# Changes to a minibinder against a MoaD/ThiS family protein

The target was a MoaD/ThiS family protein from unclassified Candidatus Bathyarchaeota.

Target sequence: MDGVRVKVRFYARLRELIGVEELVLELDDSDFSFLIDKLREVLGRKAEYIFADDLAPRHGLLFSVNDRLIHPSRLKSLELKDRDIVDIMPPPSGG

Starting binder: MSEREKRELRAEKRALKRFKREARRFAREHGLEKELDEIMRENGVDPDKPIEDFNSEEIQGMGRVYDRVYEMMDEAAEEEAAQ

The two are predicted to dock like this:
Amino acid sequence: MDGVRVKVRFYARLRELIGVEELVLELDDSDFSFLIDKLREVLGRKAEYIFADDLAPRHGLLFSVNDRLIHPSRLKSLELKDRDIVDIMPPPSGG
Amino acid sequence: MSEREKRELRAEKRALKRFKREARRFAREHGLEKELDEIMRENGVDPDKPIEDFNSEEIQGMGRVYDRVYEMMDEAAEEEAAQ
């Protein structure tokens, strides 16, 4: 099976809202949409803190993969590699 | 300050340290380091001050820096696509 295993880490207020610091997820394929689907599956309604109903990232969230910031417009076309680390950082001061 | 509030502040500063490091990497890769430092200063943030020492106003200033970095990334992506 050619699944992709990724680690997703949550920071600051987002970490508190989600309730965990990190998740290790096994995806069915490498496209970023599979990460979205898996997060919604694992987190249930808490995934709404990260993605809107149209699956766009919530305003103000920054994503990085392996310590490199990813422009939100590039997320839909992003291919994840096995053992990638995805960090999700909310804006500071609860803004 | 309650212990919960102290934990939240430490967590926020930890996230800000990561953000600053990654924003500086982005800026370096695009020749925008001076621009990033200027954005920080415009928002009341000394680029050389350790985040551990930030007060509430400096943390709020980093929120505005965060928005400006998002804009910088938009501009860089547009330039790359126009090549």

All structures and binding changes here were computational predictions, not measurements.

## 1. E29K

Had E29K been adopted, the target was predicted to be held far more weakly. E29, on binder helix 1, had formed a salt bridge with target R68. The variant could not be placed reliably on the target, plausibly because lysine turned that attraction into repulsion.

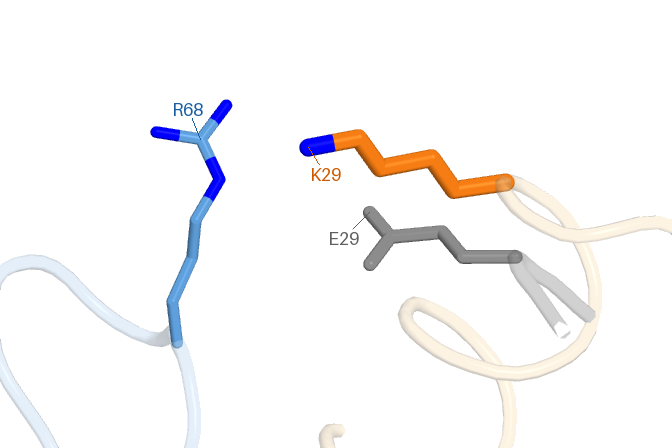
E29K beside target R68, with the old side chain gray, the new one orange and the target blue. Dashes in these pictures mark polar contacts in a single prediction; the discussion ignores those that don't recur across predictions.

## 2. R18S

The binder bearing R18S was predicted to engage the target less tightly than the starting design. From helix 1, R18 had hydrogen-bonded to target Y11, formed salt bridges with D67 and D87, and lain against Y11, D87 and M89. The short serine only grazed Y11 and M89, and a new salt bridge from binder R14 to target E21 apparently did not compensate.

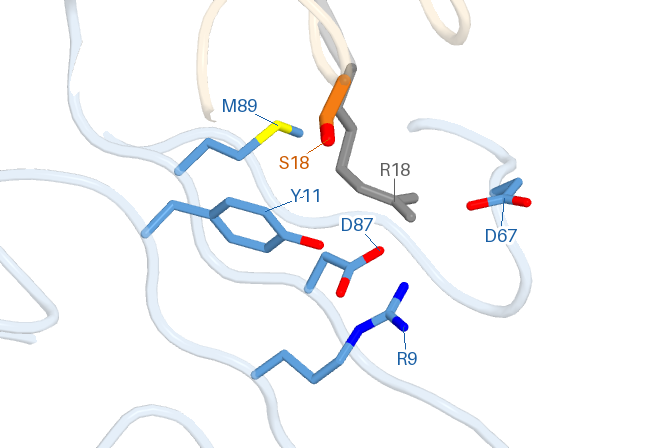
R18S with target R9, Y11, D67, D87 and M89.

## 3. L16H

In the calculations, L16H appeared neutral and was not kept. This helix 1 side chain switched from target P92 to M89. Binder A15 and F19 gained packing while R18 and Y66 lost some, so the effects may have cancelled.

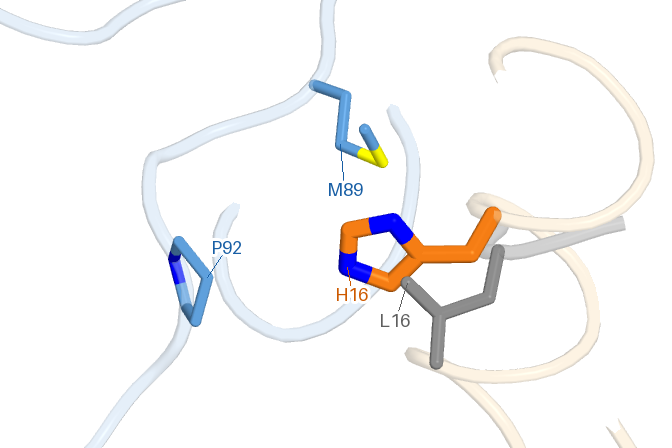
L16H with target M89 and P92.

## 4. E29K and Y66N

E29K and Y66N on the binder: predicted binding far down against the starting design. Y66, on helix 3, had hydrogen-bonded to the backbone of target G60, L62 and M89, resting against G60, L62 and P90 through P92. Asparagine probably could not fill that space, but no dependable complex emerged, and E29K alone had already been enough for a large drop.

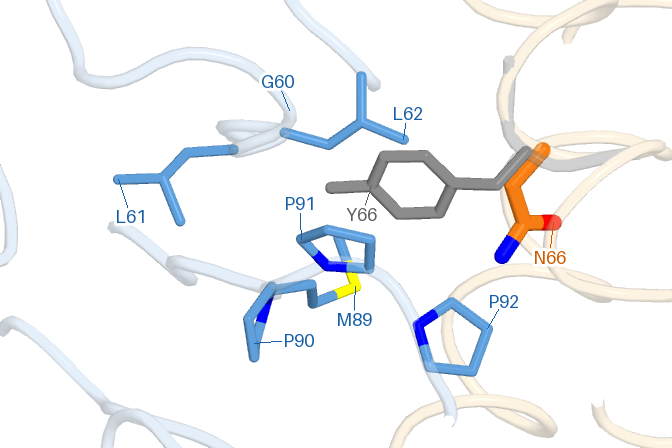
Y66N laid onto the earlier design's pose, with target G60 to L62 and M89 to P92.

## 5. A15M and Y70M

With A15M and Y70M adopted, the target was expected to be held far more tightly, and this became the best design so far. On helix 1, A15 had reached only target Y11, whereas methionine also reached A12, M89, P90 and P92, a largely nonpolar patch suited to a longer hydrophobic side chain. On helix 3, position 70 kept target L62 and exchanged P72 for G60. This variant could not separate the two contributions.

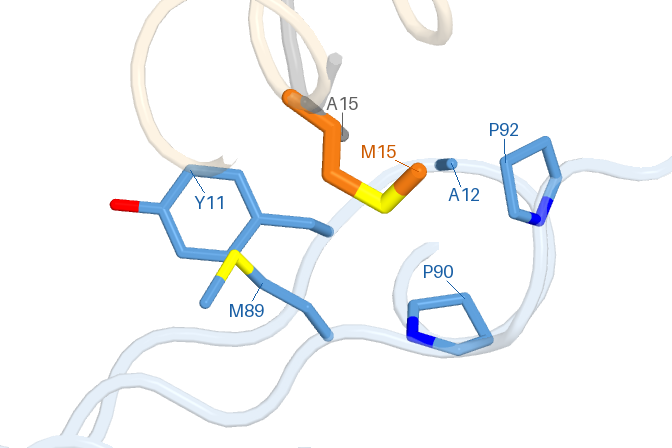
A15M with target Y11, A12, M89, P90 and P92.

## 6. F19Y and E80Q

The binder bearing F19Y and E80Q was modelled as engaging the target about as tightly as the best design so far, and neither change was kept. On helix 1, Y19 retained target L62 and added L69, while position 80 on helix 3 lost its salt bridge with target R74. Binder E12 and S56 gained hydrogen bonds to the target backbone and Y66 lost some, perhaps an even trade.

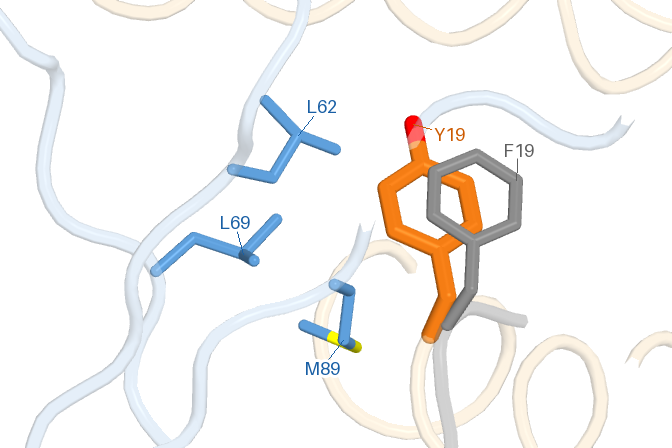
F19Y with target L62, L69 and M89.

## 7. E12F and Y66I

By prediction, E12F with Y66I appeared to compromise binding severely. E12, on helix 1, had touched target P92 and hydrogen-bonded to S93. Neither new side chain could form hydrogen bonds, and isoleucine lacked tyrosine's broad ring. Either change could have been responsible, and the modelled complex was too uncertain to show new contacts.

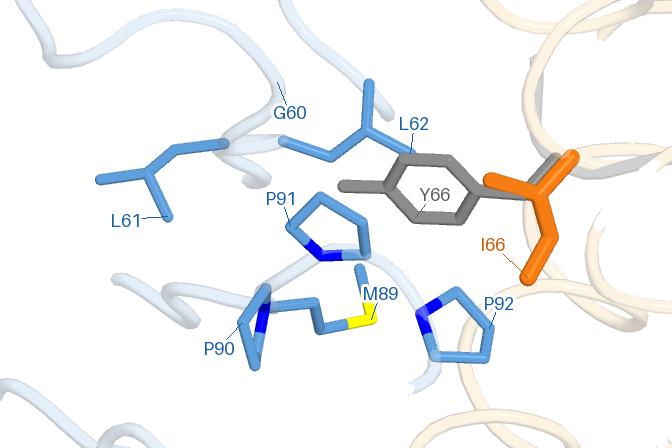
Y66I laid onto the earlier design's pose, with target G60 to L62 and M89 to P92.

## 8. R21G and M73F

R21G and M73F on the binder: computed binding down against the best design so far. On helix 3, F73 met the same target residues as methionine had (L62, L69 and H71), and R21 had only brushed target D67. The contacts explained little. Glycine may have loosened helix 1, or the rigid ring may have fitted less well.

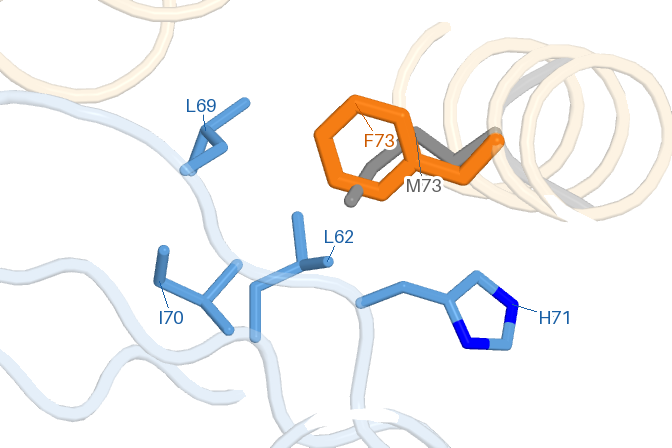
M73F with target L62, L69, I70 and H71.

## 9. M15A

Had M15A been adopted, a weaker hold on the target was expected, so methionine stayed. Alanine kept only target Y11, giving up A12, M89, P90 and P92. Because binder M70 remained, this reversal isolated position 15 and suggested that covering the nonpolar patch accounted for at least part of variant 5's gain.

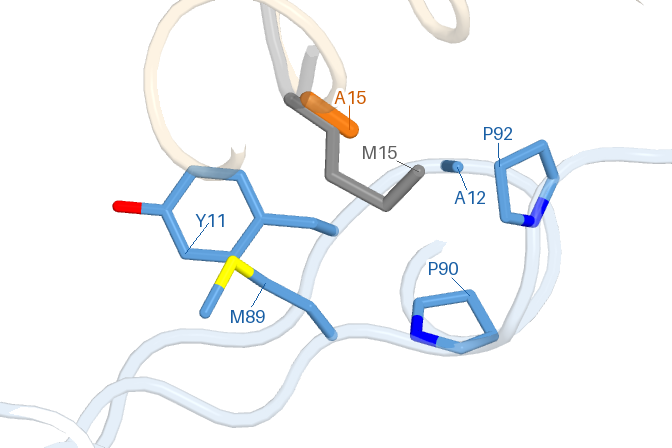
M15A with target Y11, A12, M89, P90 and P92.

## 10. M15L and Y66N

The binder bearing M15L and Y66N was predicted to engage the target far less tightly than the best design so far. It had no trustworthy bound arrangement. Leucine preserved the hydrophobic character of position 15, so losing the Y66 ring and its hydrogen bonds to the target backbone seemed the likelier cause.

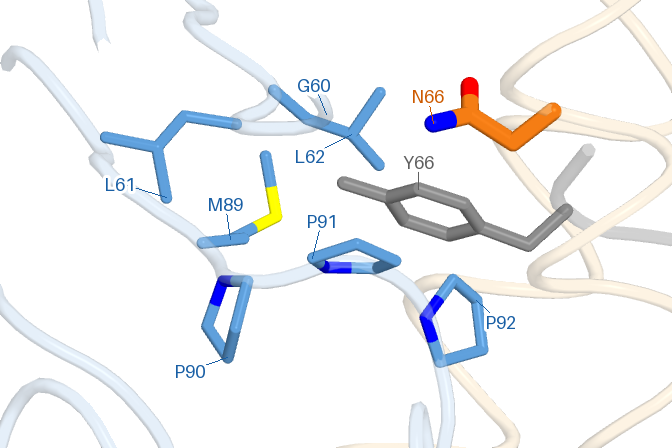
Y66N with target G60 to L62 and M89 to P92.

## 11. E80Q

As modelled, E80Q appeared neutral and was set aside. Glutamine on helix 3 only skimmed target R74, where glutamate had formed a salt bridge. That pairing, near the binder's C-terminus, seemed to contribute little, in keeping with variant 6.

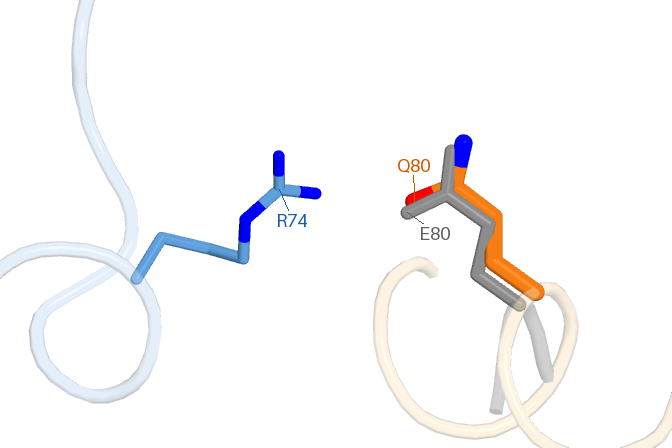
E80Q beside target R74.

## 12. E12Q

E12Q on the binder: predicted binding up against the best design so far, and the change was carried forward. Like glutamate, glutamine on helix 1 lay against target P92 and hydrogen-bonded to the backbone and side chain of S93, so the contacts did not explain the gain. A neutral amide may have been easier than a charge to shield from water beside this uncharged loop.

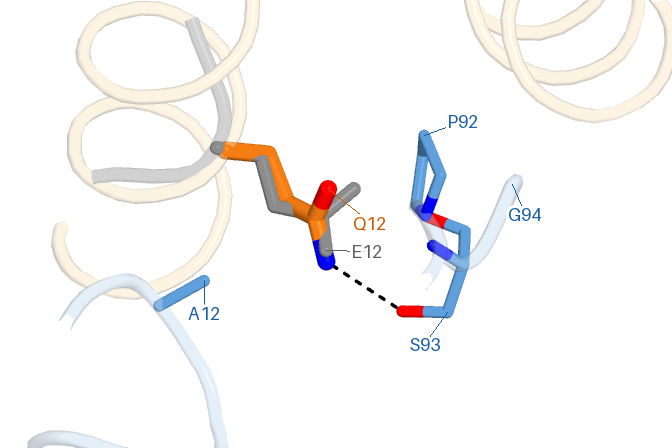
E12Q with target A12, P92, S93 and G94.

## 13. E22R and D74A

Had E22R and D74A been adopted, the target was predicted to be held more weakly. On helix 1, R22 gave up glutamate's hydrogen bond to target S64 and formed salt bridges with D67 and D87, but came near the positive R9. Binder R18 lost its own bridges to those acids, suggesting that the arginines competed. On helix 3, A74 touched target H71 without aspartate's hydrogen bond, which may also have mattered.

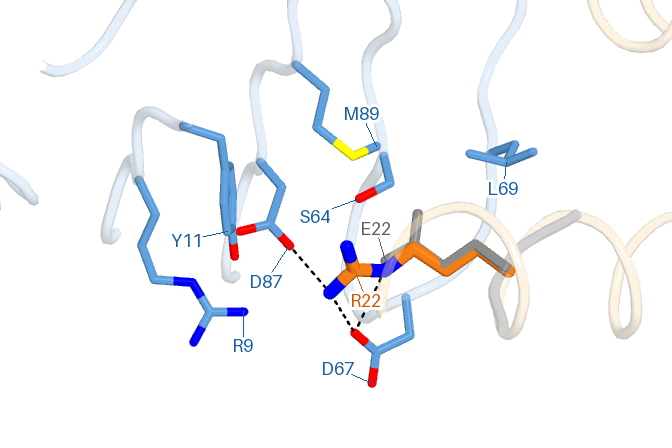
E22R with target R9, Y11, S64, D67, L69, D87 and M89.

## 14. A23G

In the calculations, A23G appeared to compromise binding greatly. Both residues made only glancing contact with target L69, and binder M70 lost its contact with target G60, which hardly explained so large a drop. Glycine favors helices much less than alanine does and may have destabilized helix 1.

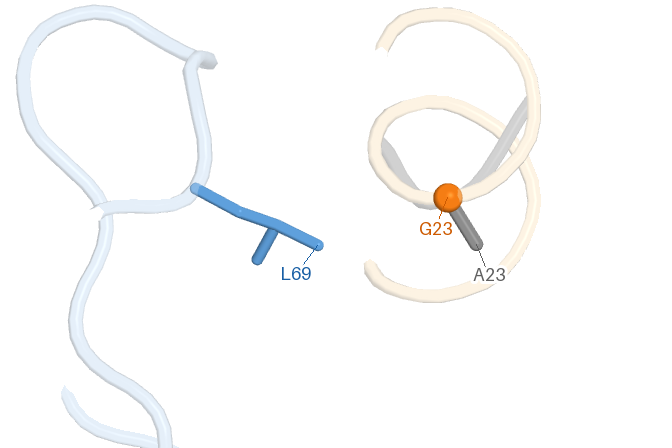
A23G beside target L69.

## 15. E8K

Binding was predicted to be about level with the best design so far after E8K, which was not kept. On helix 1, E8 had sat near the like-charged target E16. Lysine rested against E16 without forming a salt bridge, and binder Q12 lost its packing with target P92, possibly offsetting any relief from repulsion.

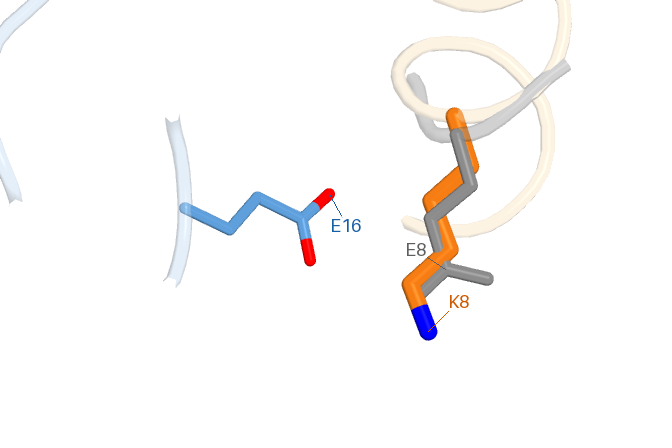
E8K beside target E16.

## 16. M15L and E22V

M15L and E22V on the binder: modelled binding up against the best design so far, and both helix 1 changes were carried forward. L15 covered target Y11, M89, P90 and P92, plus A12, which methionine no longer touched in the preceding best design. V22 lost the hydrogen bond to target S64, kept D67 and L69, added M89, and removed a negative charge near D67 and D87. Less repulsion and better nonpolar packing were both plausible, though neither change was isolated. Leucine's acceptance here pointed further to Y66N as the problem in variant 10.

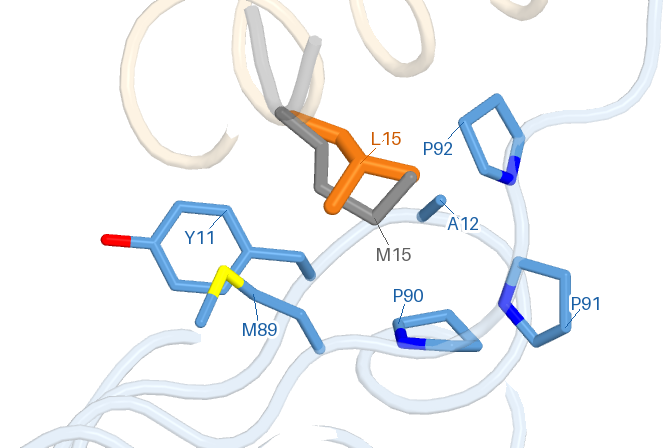
M15L with target Y11, A12 and M89 to P92.

## 17. Q12E and S56L

Had Q12E and S56L been adopted, the target was expected to be held about equally tightly, and neither was kept. E12 still hydrogen-bonded to target S93 but lost P92. On helix 3, L56 exchanged serine's hydrogen bond to the target G95 backbone for packing against G94. Given variant 12, leucine may have offset a cost of restoring glutamate, though this was not tested separately.

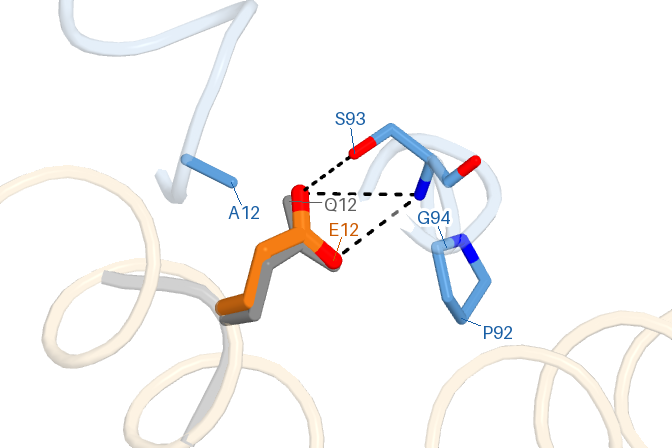
Q12E with target A12, P92, S93 and G94.

## 18. D74S

The binder bearing D74S was computed to engage the target about as tightly as the best design so far, and aspartate stayed. Serine preserved the hydrogen bond from helix 3 to target H71, suggesting that this contact needed no negative charge.

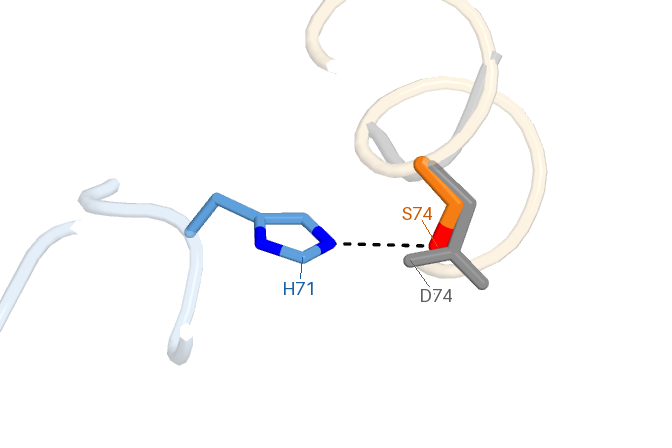
D74S beside target H71.

## The final design and what the predictions favored

The overall best was variant 16, predicted to bind far more tightly than the start, from which it differed by E12Q, A15L, E22V and Y70M.

Final binder: MSEREKRELRAQKRLLKRFKRVARRFAREHGLEKELDEIMRENGVDPDKPIEDFNSEEIQGMGRVYDRVMEMMDEAAEEEAAQ

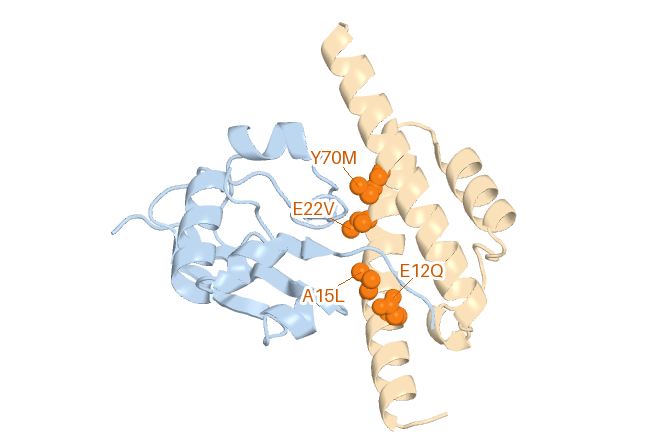
The final complex, with the target pale blue, the binder pale orange and side chains that differ from the start as orange spheres.

The predictions favored hydrophobic coverage of the target by binder helices 1 and 3. Position 15 did best with leucine or methionine against target Y11 and the M89 to P92 loop. Tyrosine at 66 combined ring packing with hydrogen bonds to the target backbone, and every variant replacing it fared far worse, although each carried a second change. Binder V22 and M70, each gained as part of a pair, offered nonpolar contact with target L69 and L62 respectively.

Among polar residues, the predictions favored neutral glutamine at 12 beside target S93, arginine at 18 reaching target Y11, D67 and D87, and glutamate at 29 facing target R68. Binder positions 8, 16 and 80 tolerated the changes tried, as 74 did serine. The predictions argued against shortening 15 or 18, placing a positive charge at 29, and putting glycine into helix 1, most clearly at 23. Less certainly, they also disfavored an arginine at 22 competing with binder R18 for the same target acids.